# Reading a Minibinder Interface on Aminodeoxychorismate/Anthranilate Synthase Component II

How can a small helical protein grip a surface where aromatic rings, neutral amides and acidic side chains lie close together? Burying nonpolar surface is usually rewarding, but a polar group stripped of water needs a new partner. That is the problem posed by this site on aminodeoxychorismate/anthranilate synthase component II from a Saprospiraceae bacterium. All structures and outcomes here are computed predictions, plausible but untested by experiment.

Target sequence: MKEVLIIDNYDSFTYNLVQLVYECSGNDPKVVKNDRLRTLDFDHYEHVIISPGPGLPKQSGDLIWAVDKLIKKHKVLGICLGLQAIAEVCGQTLVQLETVQHGIKETINLIRPETLIYKNINAQFEVGRYHSWIVESGTSASELKVDCLGSDGTIMGMSHATRPVFGVQFHPESIMTPDGQIIMRNFLNI

Starting binder, 65 residues: NEYAENARLSAREAGTERDARIVYRRARSALERMLARGEDPDDVREALELAEEYYRERLEELRRQ

Backbone model:
Amino acid sequence: MKEVLIIDNYDSFTYNLVQLVYECSGNDPKVVKNDRLRTLDFDHYEHVIISPGPGLPKQSGDLIWAVDKLIKKHKVLGICLGLQAIAEVCGQTLVQLETVQHGIKETINLIRPETLIYKNINAQFEVGRYHSWIVESGTSASELKVDCLGSDGTIMGMSHATRPVFGVQFHPESIMTPDGQIIMRNFLNI
Amino acid sequence: NEYAENARLSAREAGTERDARIVYRRARSALERMLARGEDPDDVREALELAEEYYRERLEELRRQ
């Protein structure tokens, strides 16, 4: 397996994400900050994970530029901010929630169980949510398919129709997401 | 700053002292391996200090509830 790349959006949980990748693959990933991407040789990597982070994707260093390139050629998992970056590159809109989701445990509904990262995941599973922005629903012509929804109908996971590109609004690295290891292992085995 | 504030908010996900310890120890394990490899040592040392600081702050919060 080629070295895994984590694009770090200056997230406080990046090293919990590093630990999760290590536990699932036996190897530490390479960690690169979102403002140091333009000199990086993406062809060195196969799996790319985009961390959570503050703010919006367009405010996240080189992130939008990098994601536009990566989704065409790499296996990509976007987490929280990372999902939002993938969605924006694919032409979808972000909307702000009225209430910040701060470390709450929630049960979400898997509506596309055939998506590869959800192998052996129950139709309802618990996740941790930490976000104030979501991907707006209702874009029928999108390259992205909705995989799971929150109880409030929010998009909690998406995948690309033809490429191994996935995004989750929840945090697989969180202690509040018990199945996060299964999801990460499924991604890393693609 | 924004980074520090997000780190503090994220640390609050752990509702018990046990969970806060697990979150900290998992991050520490990763950081210690990266430090041992010499990868980005200044960034890694800073992250380790922040992880310990946020852990201590979370423990104080939980003990006062």

The site includes a target helix bearing Y15, N16, Q19, Y22 and E23, and loops carrying F13, D28, Y130 and I175. The binder meets it mainly with its first two helices. Every mutation is in the binder, and each design is compared with its parent, the best design so far.

## 1. E2P and A27Q

Does this design bind the target better or worse than its parent?

Prediction: Better, so both mutations are carried forward.

On helix 1, E2 rests against target P54, whereas proline makes no lasting contact. On helix 2, A27 lies against target Y15, while the longer glutamine hydrogen-bonds to target N16. The binder shifts: its Y3 moves from target Y10 to Y15, its N6 meets target S12 and F13, and its L9 and S10 lose some packing. Pairing two amides plausibly helps, but neither mutation can be credited alone.

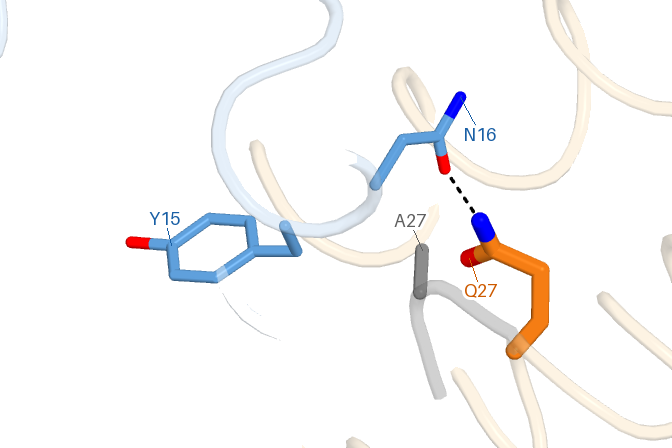
A27Q beside target Y15 and N16, with the old side chain gray, the new one orange and target residues blue. Here and below, any dashes link polar atoms that lie close in one sampled model; the text goes by what most predictions agree on, which may be fewer bonds.

## 2. R26L

Would R26L bind less well than the parent?

Prediction: Yes, far less well. The parent stays.

R26, on helix 2, lies against target Q19 and forms a salt bridge with target E23. Leucine touches both but offers the carboxylate no charge, which suggests that contact alone is insufficient here.

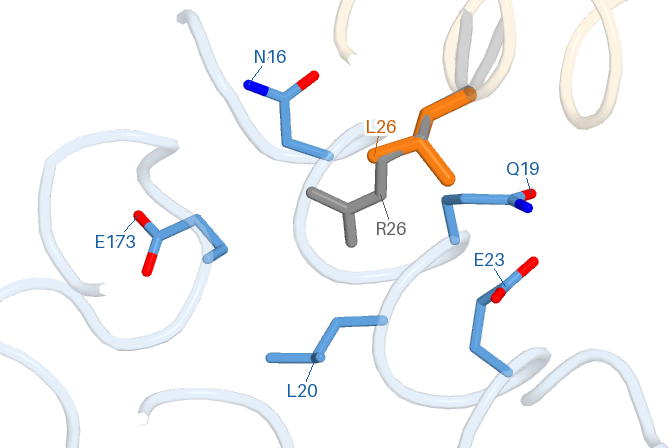
R26L with target N16, Q19, L20, E23 and E173.

## 3. R33E

Does R33E retain less affinity than the parent?

Prediction: Yes, much less, and it is dropped.

Farther along helix 2, R33 hydrogen-bonds to target Q19, leans on target Y22 and forms a salt bridge with target D28. Glutamate would bring a negative charge toward that aspartate. No reliable bound arrangement emerges, so repulsion is only an inference.

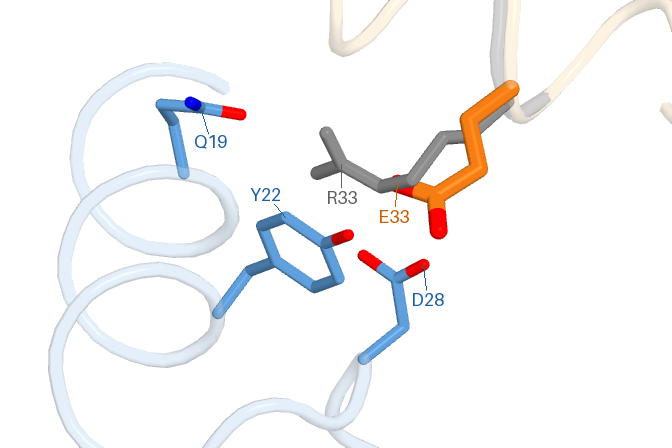
R33E overlaid on the parent's pose, with target Q19, Y22 and D28.

## 4. N6M and S10L

Do these mutations leave the target more firmly bound?

Prediction: No, far less firmly. Neither is kept.

On helix 1, N6 nestles against target S12, F13 and Y15, hydrogen-bonding to the Y15 backbone and to N16. Binder S10 also bonds to target N16. Methionine touches only F13, and leucine covers S12, F13 and N16 without hydrogen bonds. Binder Q27 loses its bond to N16 too. Together, the nonpolar replacements appear to dismantle a polar network.

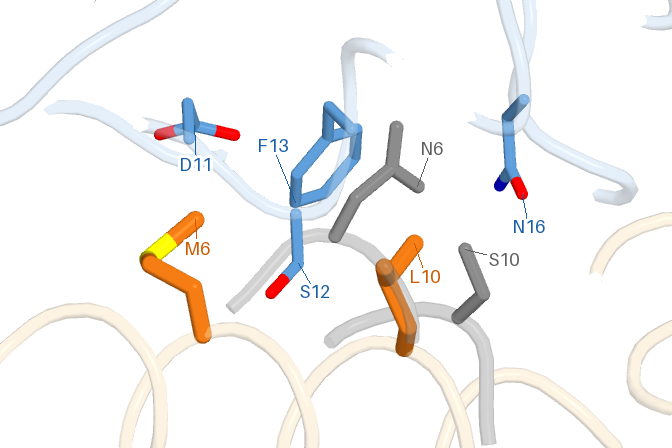
N6M and S10L near target D11, S12, F13 and N16, with the old binder overlaid on the new pose.

## 5. R12A

Is it true that R12A binds more poorly than the parent?

Prediction: No, binding is comparable. The parent stays.

Neither arginine nor alanine at this helix 1 position keeps contact with the target, which probably explains why the charge is dispensable.

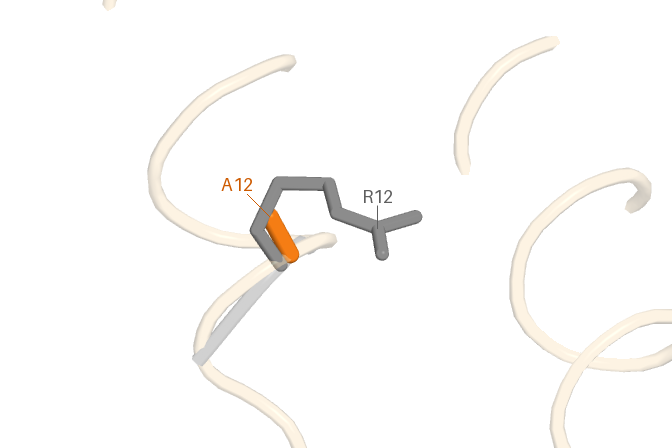
R12A, with no target residue near enough to draw.

## 6. A30V

What is the verdict on A30V?

Prediction: Favorable. Binding improves, and this design becomes the parent.

A30, on helix 2, only grazes target Y15 and Q19. Valine's two extra methyl groups settle against target Y15, V18 and Q19, apparently filling spare room. Neighboring binder S29 also gains a hydrogen bond to target Q19.

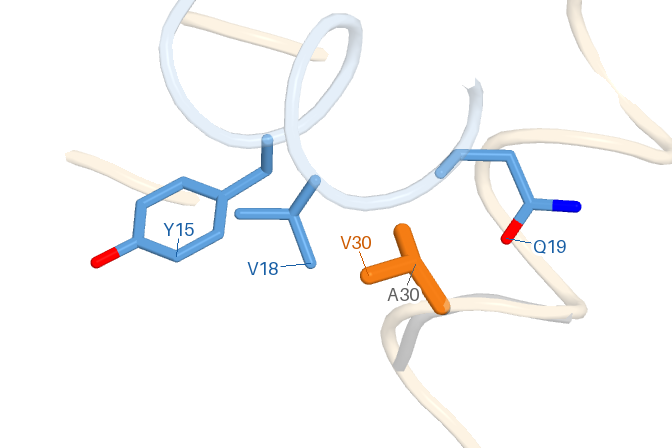
A30V with target Y15, V18 and Q19.

## 7. R26E and R37N

With these two mutations, is binding stronger or weaker than in the parent?

Prediction: Far weaker. Both mutations are dropped.

In the parent, R26 pairs with target E23, and R37, late in helix 2, pairs with target D28. Reversing one charge and neutralizing the other leaves no dependable placement for the binder. Lost attraction is the likely cause, although R37N's share is unknown.

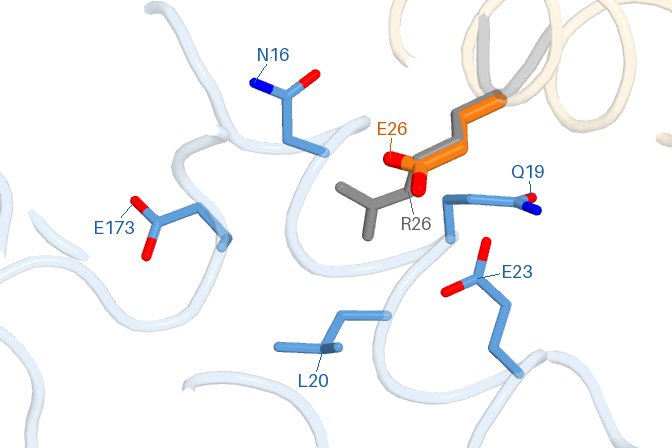
R26E overlaid on the parent's pose, with target N16, Q19, L20, E23 and E173.

## 8. Y3K

Would Y3K bind less well than the parent?

Prediction: No, about as well. The parent stays.

Near the start of helix 1, lysine lies against target Y15 just as tyrosine does, so an aromatic ring seems unnecessary. Binder V30 loses its contact with Y15 at no evident cost.

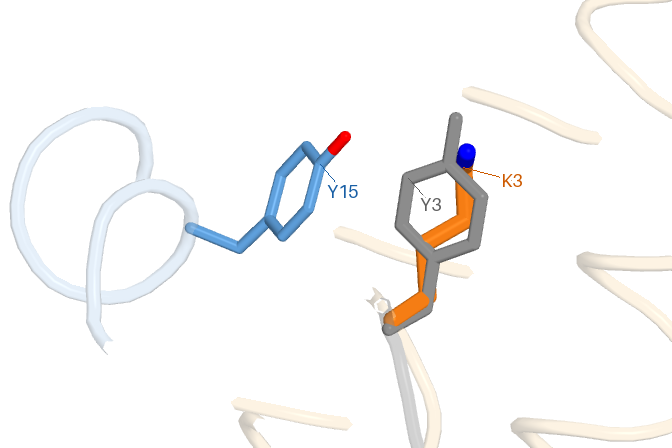
Y3K beside target Y15.

## 9. R33Q

Does R33Q retain less affinity than the parent?

Prediction: Yes, far less, so R33 remains.

Glutamine can donate hydrogen bonds, but it is shorter than arginine and cannot form the salt bridge to target D28. The model finds no convincing binding mode. Since a neutral residue also fares badly, repulsion alone is unlikely to explain this position's sensitivity.

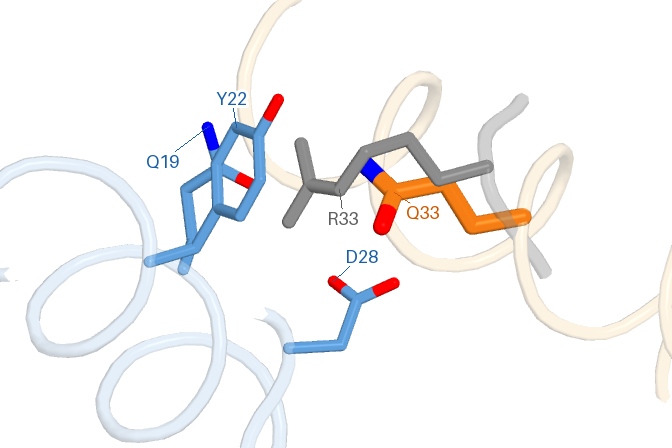
R33Q with target Q19, Y22 and D28.

## 10. E13Q

Does E13Q leave the target more firmly bound?

Prediction: No, about as firmly. The parent stays.

E13, on helix 1, fits against target F13, Y130 and M176 and hydrogen-bonds to target Y130 and S174. Glutamine preserves all of this, suggesting that the negative charge matters little. Binder V30 again slips off target Y15.

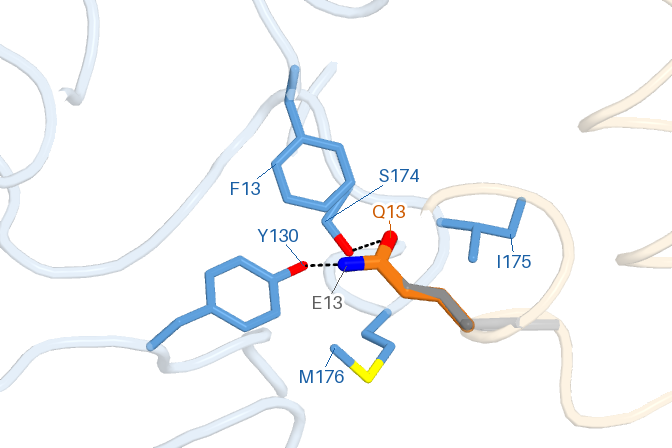
E13Q with target F13, Y130, S174, I175 and M176.

## 11. N6F and V30Y

Is it true that this design binds more poorly than the parent?

Prediction: Yes, much more poorly. Neither mutation is kept.

Phenylalanine touches target S12, F13, Y15 and N16 but cannot reproduce N6's hydrogen bonds to N16 and the backbone of T14 and Y15. Tyrosine keeps V30's contacts with target Y15 and V18 but loses Q19. Binder S10 also gives up its bond to target N16, and binder E13 lets go of target S174 and M176. Lost hydrogen bonds, excess bulk or both could be responsible.

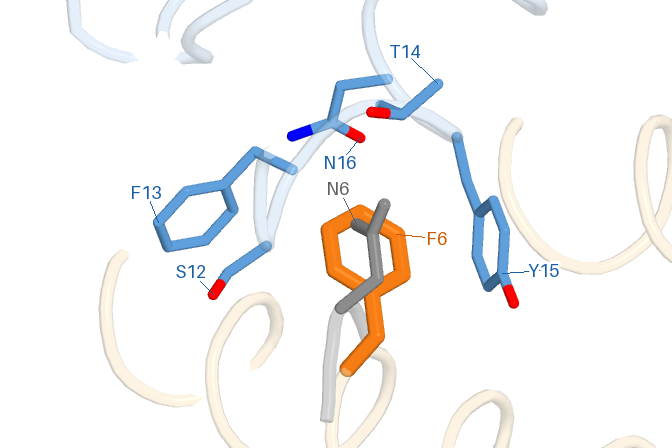
N6F with target S12, F13, T14, Y15 and N16.

## 12. R33W and M34Y

What is the verdict on these two mutations?

Prediction: Strongly unfavorable, with much weaker binding. The parent stays.

Large rings replace R33, the partner of target D28, and its helix 2 neighbor M34, which rests on target Y15. No trustworthy complex results. Losing the arginine could suffice, so little can be concluded about M34Y.

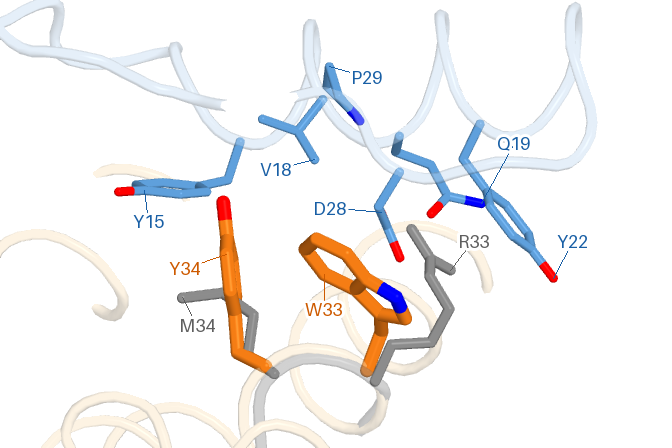
R33W and M34Y overlaid on the parent's pose, with target Y15, V18, Q19, Y22, D28 and P29.

## 13. Y3A

Does Y3A bind better or worse than the parent?

Prediction: Neither, it is about the same. Y3 remains.

Even alanine reaches target Y15. Together with the lysine result, this suggests that the outer part of the side chain contributes little.

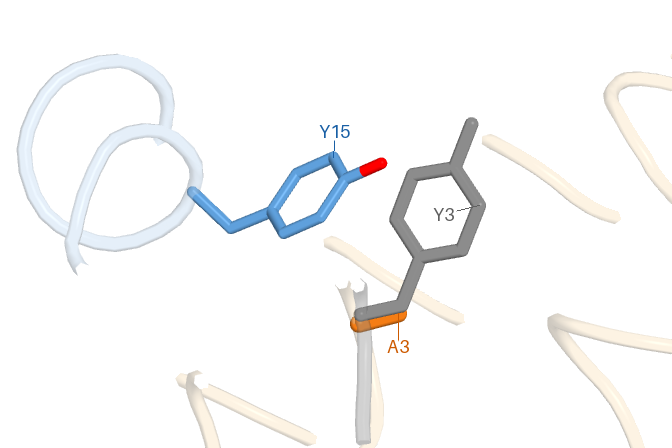
Y3A beside target Y15.

## 14. R33L

Would R33L bind less well than the parent?

Prediction: Yes, far less well, and it is dropped.

Leucine might mimic arginine's nonpolar contact with target Y22, but it cannot bond to target Q19 or D28. The binder's placement becomes uncertain. Acidic, neutral polar and nonpolar replacements all point toward a need for arginine's charge and reach.

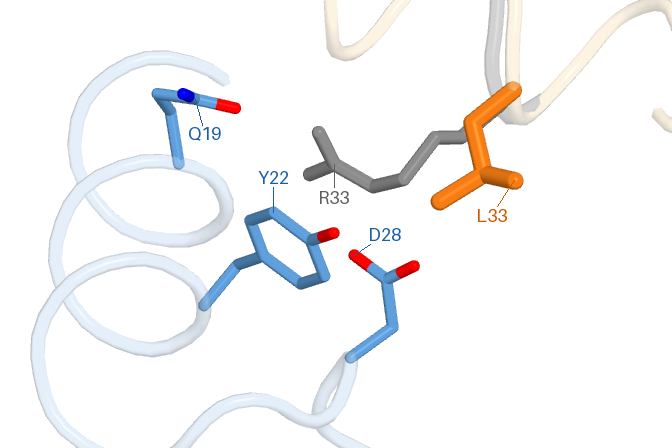
R33L overlaid on the parent's pose, with target Q19, Y22 and D28.

## 15. E13V and D19E

Does this design retain less affinity than the parent?

Prediction: No, it retains about the same. Neither mutation is carried forward.

Valine gives up E13's hydrogen bonds and its contact with target F13, lying instead against target Y130, I175 and M176. On helix 2, glutamate keeps D19's contact with I175 and adds a salt bridge to target K105. Binder V30 loses touch with target Y15. Gains may offset losses, or both positions may simply be tolerant.

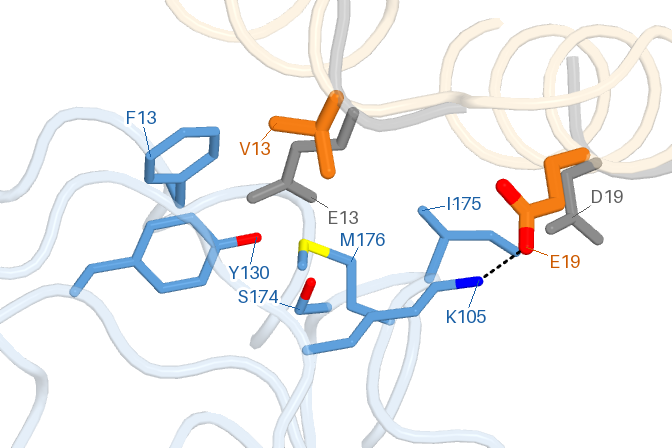
E13V and D19E with target F13, K105, Y130, S174, I175 and M176.

## 16. R26H

Does R26H leave the target more firmly bound?

Prediction: No, far less firmly. The parent stays.

Histidine still touches target Q19, but the salt bridge to target E23 disappears and the binder shifts. Shorter than arginine and mostly uncharged at neutral pH, it is probably a poor partner for that carboxylate.

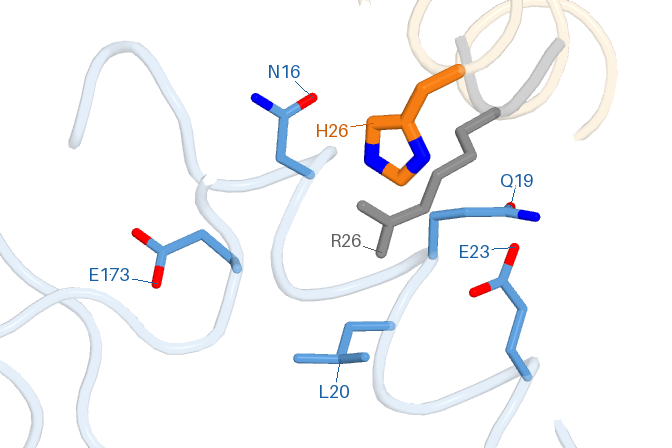
R26H with target N16, Q19, L20, E23 and E173.

## 17. R26K and S29R

Is it true that this pair binds more poorly than the parent?

Prediction: No, binding is comparable. The parent stays.

Lysine preserves both the contact with target Q19 and the salt bridge to target E23, supporting the idea that position 26 needs a long, positive side chain. One turn along, arginine only brushes Q19, where S29 makes a hydrogen bond. That bond appears expendable in this pairing, as does binder V30's lost contact with target Y15.

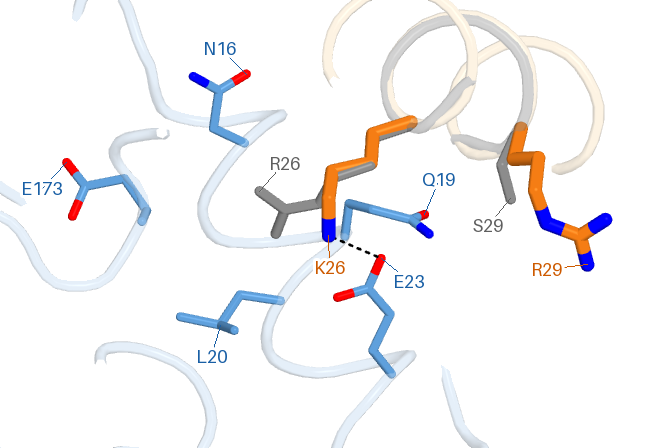
R26K and S29R with target N16, Q19, L20, E23 and E173.

## What this target asks of a binder

The best design overall is design 6, which carries E2P, A27Q and A30V. It is predicted to bind far better than the starting binder, with a confidently modelled interface.

Final sequence: NPYAENARLSAREAGTERDARIVYRRQRSVLERMLARGEDPDDVREALELAEEYYRERLEELRRQ

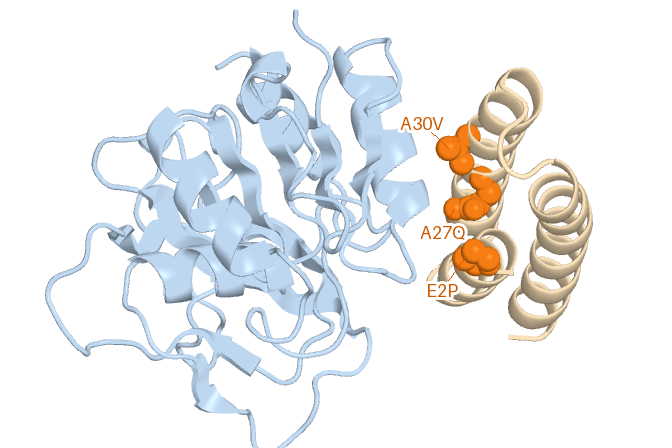
The final complex, with the target pale blue, the binder pale orange and side chains that differ from the start as orange spheres.

The predictions favor two positive anchors on binder helix 2. Position 33 calls for arginine, which spans target Q19, Y22 and D28. Position 26 calls for a long cation facing target E23: arginine, or lysine as tried alongside S29R. Between them, valine at position 30 fits against target V18 and Q19 and is favored over alanine.

Around target N16, the predictions favor hydrogen-bonding side chains, namely binder N6, S10 and Q27, although none is changed in isolation. Binder I22 and V23 supply nonpolar contact with target I175, M34 rests on target Y15 and R37 pairs with target D28, but their individual importance is unresolved.

Binder positions 3 and 12 appear permissive, and position 13 does not seem to need its charge. The changes to avoid are neutral or acidic residues at binder positions 26 and 33, and large nonpolar replacements in the hydrogen-bond network around target N16.